Antibody Fv variants against YtxJ

An aspartate on a loop, just past the end of a helix rich in aromatic residues, is the landmark of this site on the target, the bacillithiol system redox-active protein YtxJ from Bacillales. The heavy and light chains of the starting antibody Fv both reach it. Every complex described here is a computed model, and every binding outcome is a prediction drawn from those models.

Target sequence: MGGKRVKKIAEQKQLFDAIEENGEILLFKNSTTCPISSNAFDEFKAFATEHPEVPVYYLNVQEARPLSEYVATYWDVKHESPQALLLTASEAKWHTSHSDITEQTLEKTIL

Starting Fv: VH: EVQLVQSGAEVKKPGASVKVSCKASGYTLTSGRIHWVRQAPGQGLEWIGGINRSEGSAKYRQKFQGRVTMTADTSTSTVYMELSSLRSEDTAVYYCARFGYSLLKKFSSTDRNVWGQGTLVTVSS VL: DVQVTQSPSSLSASVGDRVTITCRSSQSLLNIGPFTVLSWYLHKPGKAPQLLIYEVSNRASGVPDRFSGSGSGTDFTLTISSLQPEDFATYYCMQKFGFLYTFGQGTKVEIK

Predicted starting complex, target first:
Amino acid sequence: MGGKRVKKIAEQKQLFDAIEENGEILLFKNSTTCPISSNAFDEFKAFATEHPEVPVYYLNVQEARPLSEYVATYWDVKHESPQALLLTASEAKWHTSHSDITEQTLEKTIL
Amino acid sequence: EVQLVQSGAEVKKPGASVKVSCKASGYTLTSGRIHWVRQAPGQGLEWIGGINRSEGSAKYRQKFQGRVTMTADTSTSTVYMELSSLRSEDTAVYYCARFGYSLLKKFSSTDRNVWGQGTLVTVSS
Amino acid sequence: DVQVTQSPSSLSASVGDRVTITCRSSQSLLNIGPFTVLSWYLHKPGKAPQLLIYEVSNRASGVPDRFSGSGSGTDFTLTISSLQPEDFATYYCMQKFGFLYTFGQGTKVEIK
Repeated sequence: MGGKRVKKIAEQKQLFDAIEENGEILLFKNSTTCPISSNAFDEFKAFATEHPEVPVYYLNVQEARPLSEYVATYWDVKHESPQALLLTASEAKWHTSHSDITEQTLEKTIL
Repeated sequence: EVQLVQSGAEVKKPGASVKVSCKASGYTLTSGRIHWVRQAPGQGLEWIGGINRSEGSAKYRQKFQGRVTMTADTSTSTVYMELSSLRSEDTAVYYCARFGYSLLKKFSSTDRNVWGQGTLVTVSS
Repeated sequence: DVQVTQSPSSLSASVGDRVTITCRSSQSLLNIGPFTVLSWYLHKPGKAPQLLIYEVSNRASGVPDRFSGSGSGTDFTLTISSLQPEDFATYYCMQKFGFLYTFGQGTKVEIK
């Protein structure tokens, strides 16, 4: 159930297509080896389930290191994992990381 | 609602510096980029630079490199632009702005394209 | 540095006229990244600029259908299909190239 609302991406084209289709997306950078990232990912998935109108995506840093680095470079945002970013074609409108990634924080920011 | 409120008009002499503030009100403005744009009398809009508020890093138009410094104070949700070694041609209205745009409906916290009211800086002897 | 040139610099028109403004950049926007970030703004004296078009052809919220944008590569166009009294203003294109932004010099649309 929860995982269906959050689409996994690994390649730059998937990211480009997501932004082009939606105009604005919420992207989560997940670390598959970090307990803090696991807790933040649970919060992110809960948010996605409660707000189906928000286009949400995630990448696993260990599986998609080139994409993760591209995001940091293109949007000029220091890489963190876990990290949540609100992205458009032109800018990262907002980002946060680590224990600040909560359902409440996402709701206050996005909604 | 998201608003950008700038400091008041300034009158400066050539060679001085000016520091213009831009305070964001509304939630979710602790990150993202604030841009500075000016318009001199009879001239078009000119991008000066932009600052990433959370990183504190700035990018500047080359012509201003060395004379402009942008800083951010996240505790007060305020960014600053300081322009030094002022000349008469620096007389302009200075705007701070967010260039973002959101397509998501009902996201009141998501800012859109937002501009401050402008700050007139006059450089005269 | 990327140069952005608008044409014409000014024009006179009547209510109901079709107006076309062009914006040319010295480099293709596609060379910088996956998106074409070219916007059109309307600017009136004493007011902040107003976004009309973003990403070449998308109208910002609340912008009337008479405004349209098109183009690719280095050449872009703003069209006003039937000019209205509130449309007399100066129009700017703005290009993002990497982290840098460049405005065109502006096109003043005046009442005939």

Numbering runs sequentially along each chain and follows no antibody scheme; binder residues are marked heavy or light. The aspartate is target Asp76, which begins in a salt bridge with heavy Arg33. CDR-L1 covers a hydrophobic patch around target Phe16, Ile19 and Tyr74, while CDR-H3 stretches from target Gly23 and Glu24 to the C-terminal helix. Each mutant is compared with its parent, the best design up to that point.

The first mutant carries light p.Lys96Arg, and it is predicted to bind less strongly than the parent. The lysine, in CDR-L3, rests against target Ser90. Arginine keeps the charge but ends in a broader group, which may fit poorly beside that loop. The mutant has no reliable pose in which to check this, and lysine stays.

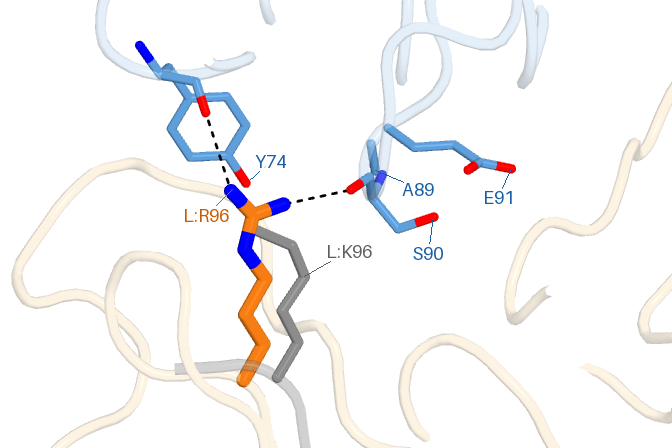
Light p.Lys96Arg, with the old side chain in gray, the new one in orange, and target Tyr74, Ala89, Ser90 and Glu91 in blue. Dashes in these pictures mark polar contacts in a single prediction; a bond that most other predictions lack is treated as absent in the text.

If the binder undergoes heavy p.Tyr101Lys, its complex is expected to form less readily. This CDR-H3 tyrosine only grazes target Thr88, Glu91 and Lys93. A positive charge near target Lys93 could be unwelcome, but the mutant cannot be placed with confidence, so that remains a guess. The parent stands.

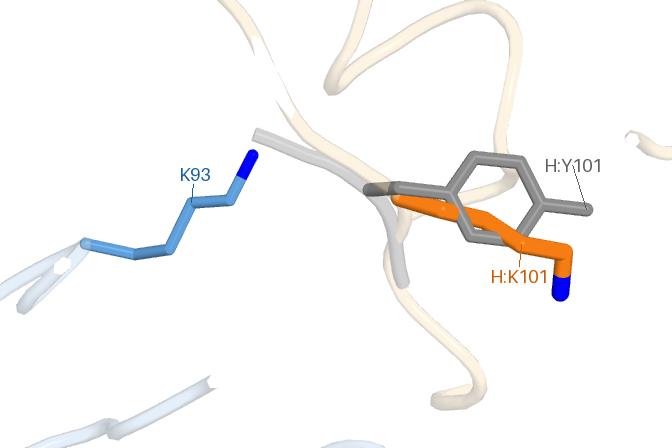
Heavy p.Tyr101Lys beside target Lys93.

Another change is made at the same position, heavy p.Tyr101Phe, and the computed outcome is a decline in binding. Only the hydroxyl is removed, yet the model no longer settles on a dependable pose. The tyrosine's faint contacts do not explain this, though evidently a loss here needs no added charge. Tyrosine is retained.

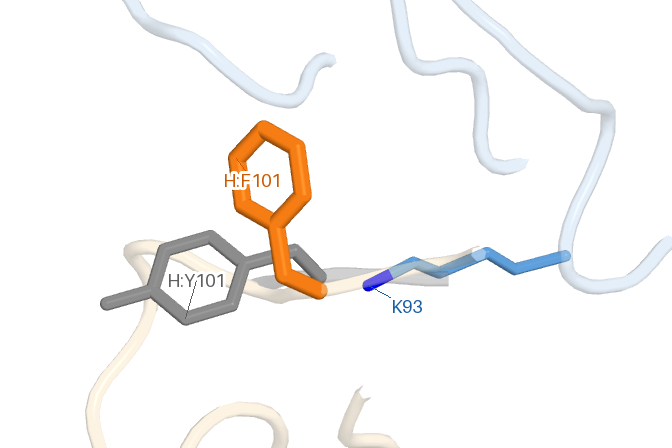
Heavy p.Tyr101Phe beside target Lys93.

In CDR-L1, the light p.Phe35Leu mutant is predicted to bind more weakly than the parent. The phenylalanine lies against target Phe16, Ile19, Tyr74 and Ala89. Leucine is also hydrophobic, but its branched shape may sit badly where the flat ring lay. Its own contacts are too uncertain to describe, and the change is dropped.

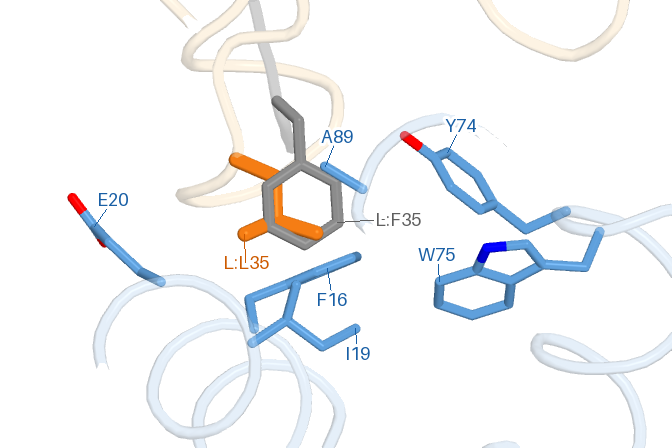
Light p.Phe35Leu with target Phe16, Ile19, Tyr74 and Ala89.

With light p.Phe35Ala, the complex is expected to form more readily. Alanine gives up the ring's packing and just brushes target Ala89, but neighbouring light Pro34 now reaches target Ile19 and Trp75. Farther off, heavy Ser57 gains a hydrogen bond to target Asp76, while heavy Ser102 loses its bond to target Glu24 and heavy Leu104 leaves target Pro55. My reading is that a very small side chain lets the proline settle into the patch, whereas leucine sacrifices the ring without clearing enough room. This mutant becomes the parent.

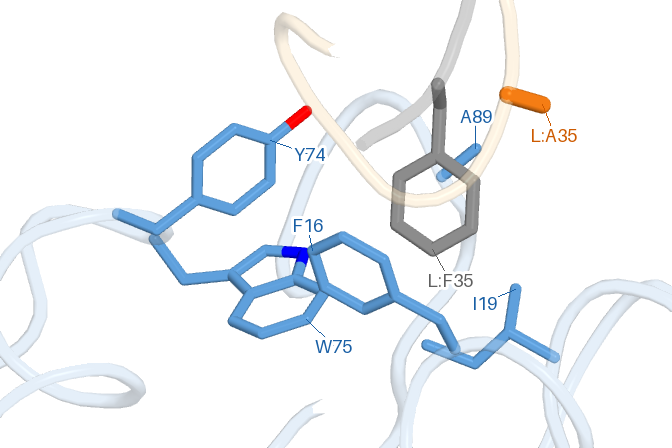
Light p.Phe35Ala with target Phe16, Ile19, Tyr74, Trp75 and Ala89.

The next change is light p.Gly33Met, and the predicted outcome is a steep decline. The glycine sits at the edge of contact with target Phe16, Tyr70 and Tyr74, and the mutant yields no trustworthy pose. There may be no space for a long side chain against those rings, or CDR-L1 may need a backbone conformation that glycine adopts easily. Glycine stays.

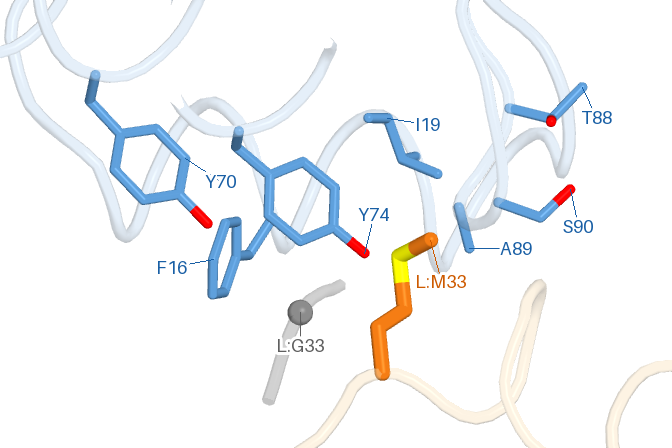
Light p.Gly33Met laid onto the parent's pose, with target Phe16, Tyr70 and Tyr74.

Next door, light p.Pro34Val gives a mutant computed to bind far less strongly than the parent. By now the proline nestles among target Phe16, Ile19, Tyr74, Trp75 and Ala89; with valine, no convincing arrangement emerges. The two residues are similar in size and both nonpolar, so the proline ring's shape and its restraint on the backbone are probably what matter. The parent is unchanged.

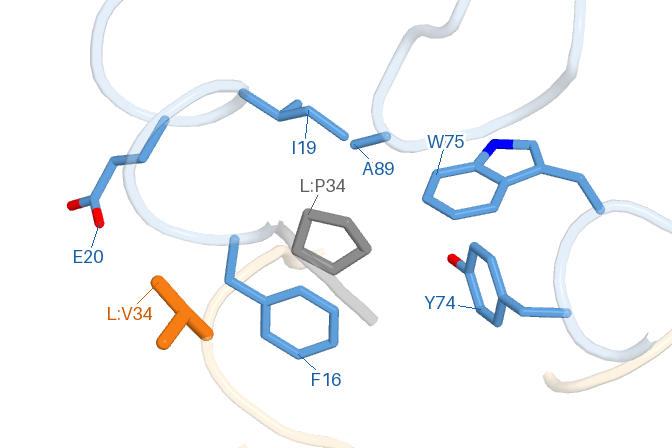
Light p.Pro34Val laid onto the parent's pose, with target Phe16, Ile19, Tyr74, Trp75 and Ala89.

If CDR-H3 takes heavy p.Leu103His, the complex is predicted to form more readily. The leucine leans on target Gly23 and Glu24, and its backbone hydrogen-bonds to that glutamate. Histidine preserves all this and adds a hydrogen bond to the backbone of target Gly23, although heavy Ser57 loses its bond to target Asp76. A ring that can both pack and hydrogen-bond plausibly suits this polar loop better than plain hydrocarbon. The histidine is carried forward.

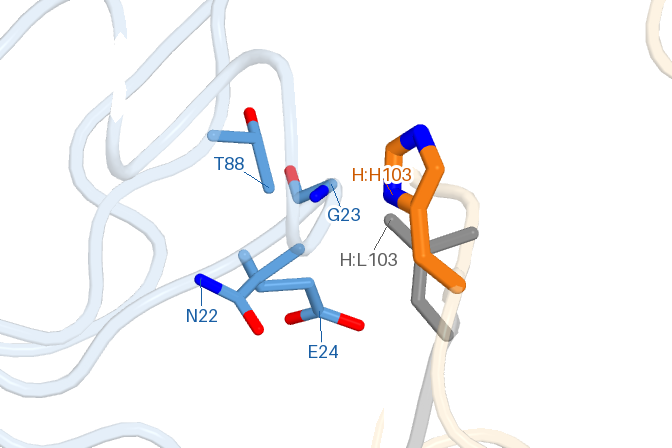
Heavy p.Leu103His with target Asn22, Gly23, Glu24 and Thr88.

In CDR-L3 the change is light p.Phe99Thr, and modelled binding improves. Old and new side chains both lie against target Asp76, so the contacts alone do not account for the gain. A small polar residue may simply be a better neighbour for a carboxylate than a phenyl ring is. Threonine joins the parent.

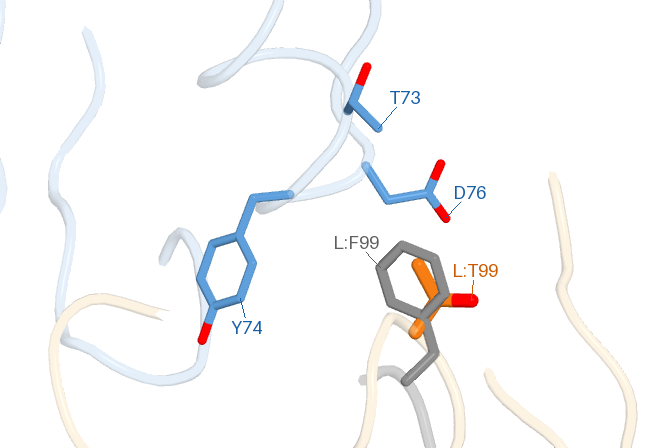
Light p.Phe99Thr with target Thr73, Tyr74 and Asp76.

Back in CDR-H3, the heavy p.Tyr101Thr mutant is predicted to bind about as strongly as the parent. In this background the tyrosine hydrogen-bonds to target Ser90. Threonine lacks that bond but makes one through its backbone to target Lys93, while heavy Ser31 stops packing against target His95. The gains and losses appear to cancel, and the parent keeps its tyrosine.

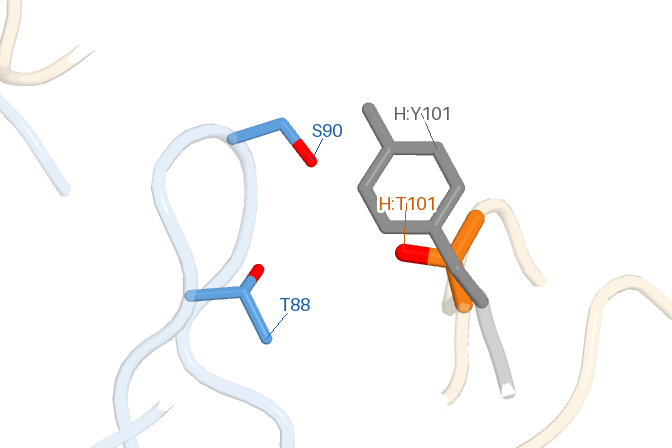
Heavy p.Tyr101Thr with target Thr88 and Ser90.

When the current parent undergoes heavy p.Tyr101Phe, the complex is expected to form about as readily. The hydrogen bond to target Ser90 disappears, leaving the ring in glancing contact with target Glu24, Thr88 and Ser90. That bond therefore seems to contribute little. The same change was unfavourable in the starting Fv, which suggests that the interface has since become more tolerant here. It is not adopted.

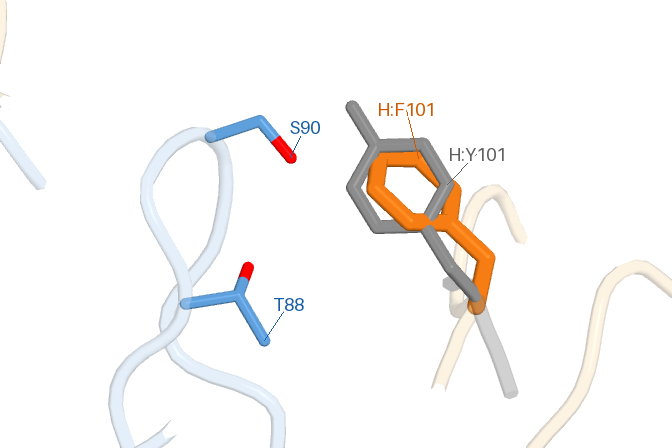
Heavy p.Tyr101Phe with target Thr88 and Ser90.

A change is made in CDR-H1, heavy p.Arg33Lys, and the prediction is an improvement in binding. The arginine presses against target Asp76, forms a salt bridge with it and hydrogen-bonds to its backbone. Lysine keeps the packing and the salt bridge but loses the backbone bond. No new contact explains the gain; perhaps the charge pair is what counts, and the slimmer side chain supplies it with less crowding. This mutant is the new parent.

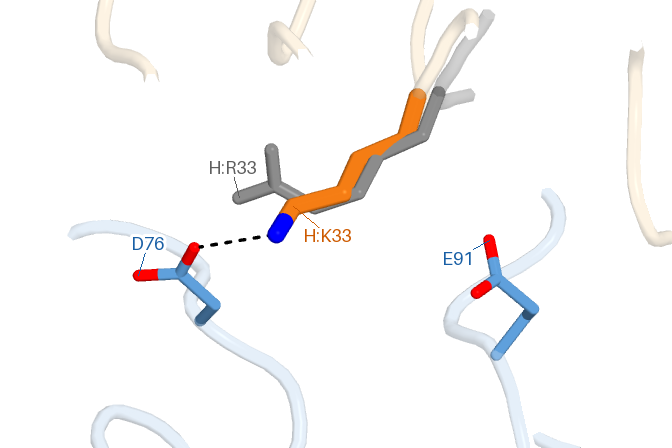
Heavy p.Arg33Lys with target Asp76 and Glu91.

The light p.Pro34Gly mutant is computed to bind far more weakly than the parent. Of the proline's broad contact with the hydrophobic patch, only a faint touch on target Phe16 remains. The Fv also shifts on the target, and packing is lost between heavy Tyr27 and target Lys108 and between heavy Glu55 and target His95. Taken with the valine result, this suggests that the proline anchors the whole pose. It stays.

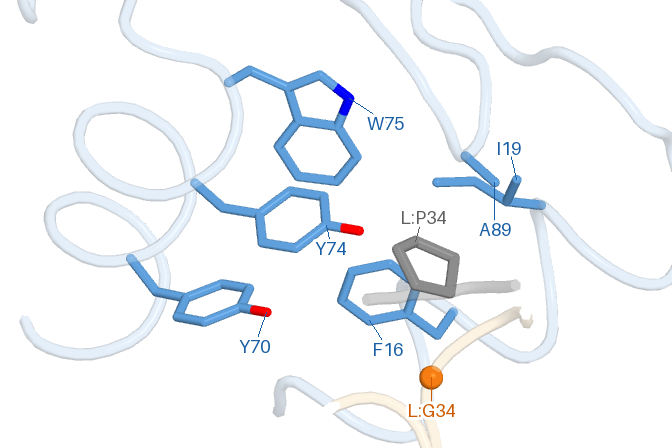
Light p.Pro34Gly with target Phe16, Ile19, Tyr74, Trp75 and Ala89.

If CDR-L1 takes light p.Val37Ala, the complex is predicted to form less readily. The valine sits against target Ala89 and Ser90, whereas alanine scarcely reaches the serine, and heavy Tyr27 comes away from target Lys108. The valine's branches seem to fill useful space beside this target loop, and the parent keeps them.

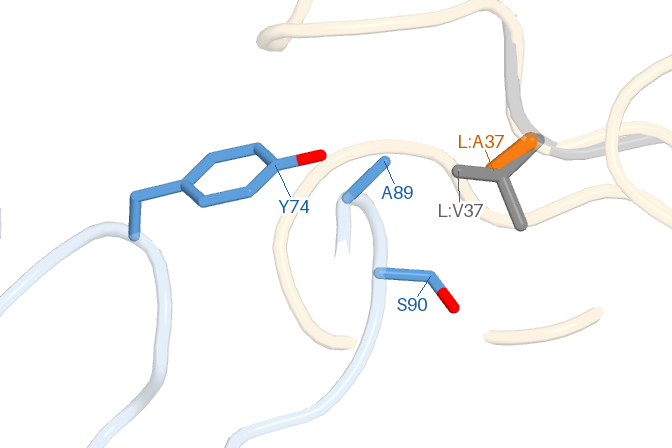
Light p.Val37Ala with target Tyr74, Ala89 and Ser90.

With the CDR-H3 change heavy p.Asp111Phe, predicted binding is essentially unchanged. In the parent the aspartate rests against target Lys93. Phenylalanine spreads across target Leu86, Lys93, Trp94 and Thr109 and hydrogen-bonds through its backbone to that lysine. The wider contact brings no clear benefit, possibly because it costs a negative charge beside a positive one. Aspartate remains.

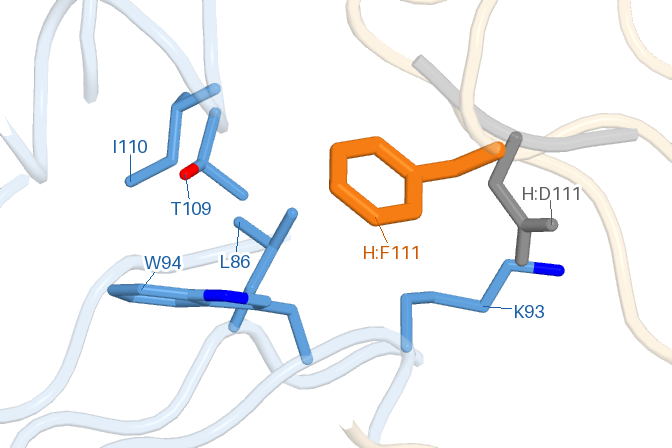
Heavy p.Asp111Phe with target Leu86, Lys93, Trp94 and Thr109.

The best design of the series combines light p.Phe35Ala and p.Phe99Thr with heavy p.Leu103His and p.Arg33Lys. It is predicted to bind far better than the starting Fv, and its interface is modelled with confidence.

Final Fv: VH: EVQLVQSGAEVKKPGASVKVSCKASGYTLTSGKIHWVRQAPGQGLEWIGGINRSEGSAKYRQKFQGRVTMTADTSTSTVYMELSSLRSEDTAVYYCARFGYSHLKKFSSTDRNVWGQGTLVTVSS VL: DVQVTQSPSSLSASVGDRVTITCRSSQSLLNIGPATVLSWYLHKPGKAPQLLIYEVSNRASGVPDRFSGSGSGTDFTLTISSLQPEDFATYYCMQKFGTLYTFGQGTKVEIK

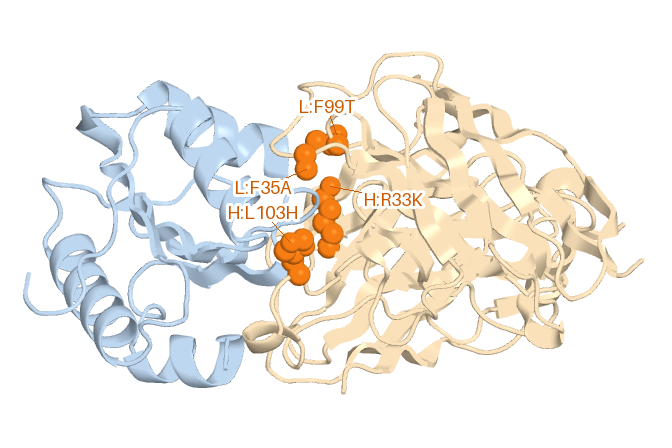
The whole final complex, with the target in pale blue, the binder in pale orange and the side chains that differ from the start as orange spheres.

At the hydrophobic patch of target Phe16, Ile19, Tyr74, Trp75 and Ala89, the predictions favour a compact CDR-L1, with light Pro34 flanked by light Gly33 and Ala35. Beside target Ser90 they prefer light Val37 to alanine and light Lys96 to arginine. Around target Asp76 they favour positive charge with a small polar neighbour: heavy Lys33 and Lys59 form salt bridges, and light Thr99 packs alongside. At target Gly23 and Glu24, they favour a side chain that can hydrogen-bond as well as pack, as heavy His103 can, although in the final model only its backbone bond and its packing on the glycine persist.

The final model also has heavy Ser31, Asn52 and Ser54 hydrogen-bonding to target His95, and heavy Phe107 lying against target Glu24, Val54, Pro55 and Ile110, though no mutant tests these positions. Heavy Asp111 tolerates phenylalanine, and heavy Tyr101 tolerates threonine or phenylalanine in a later background, all without predicted gain. What the predictions most strongly advise against is replacing light Pro34 or putting a bulky side chain in place of light Gly33.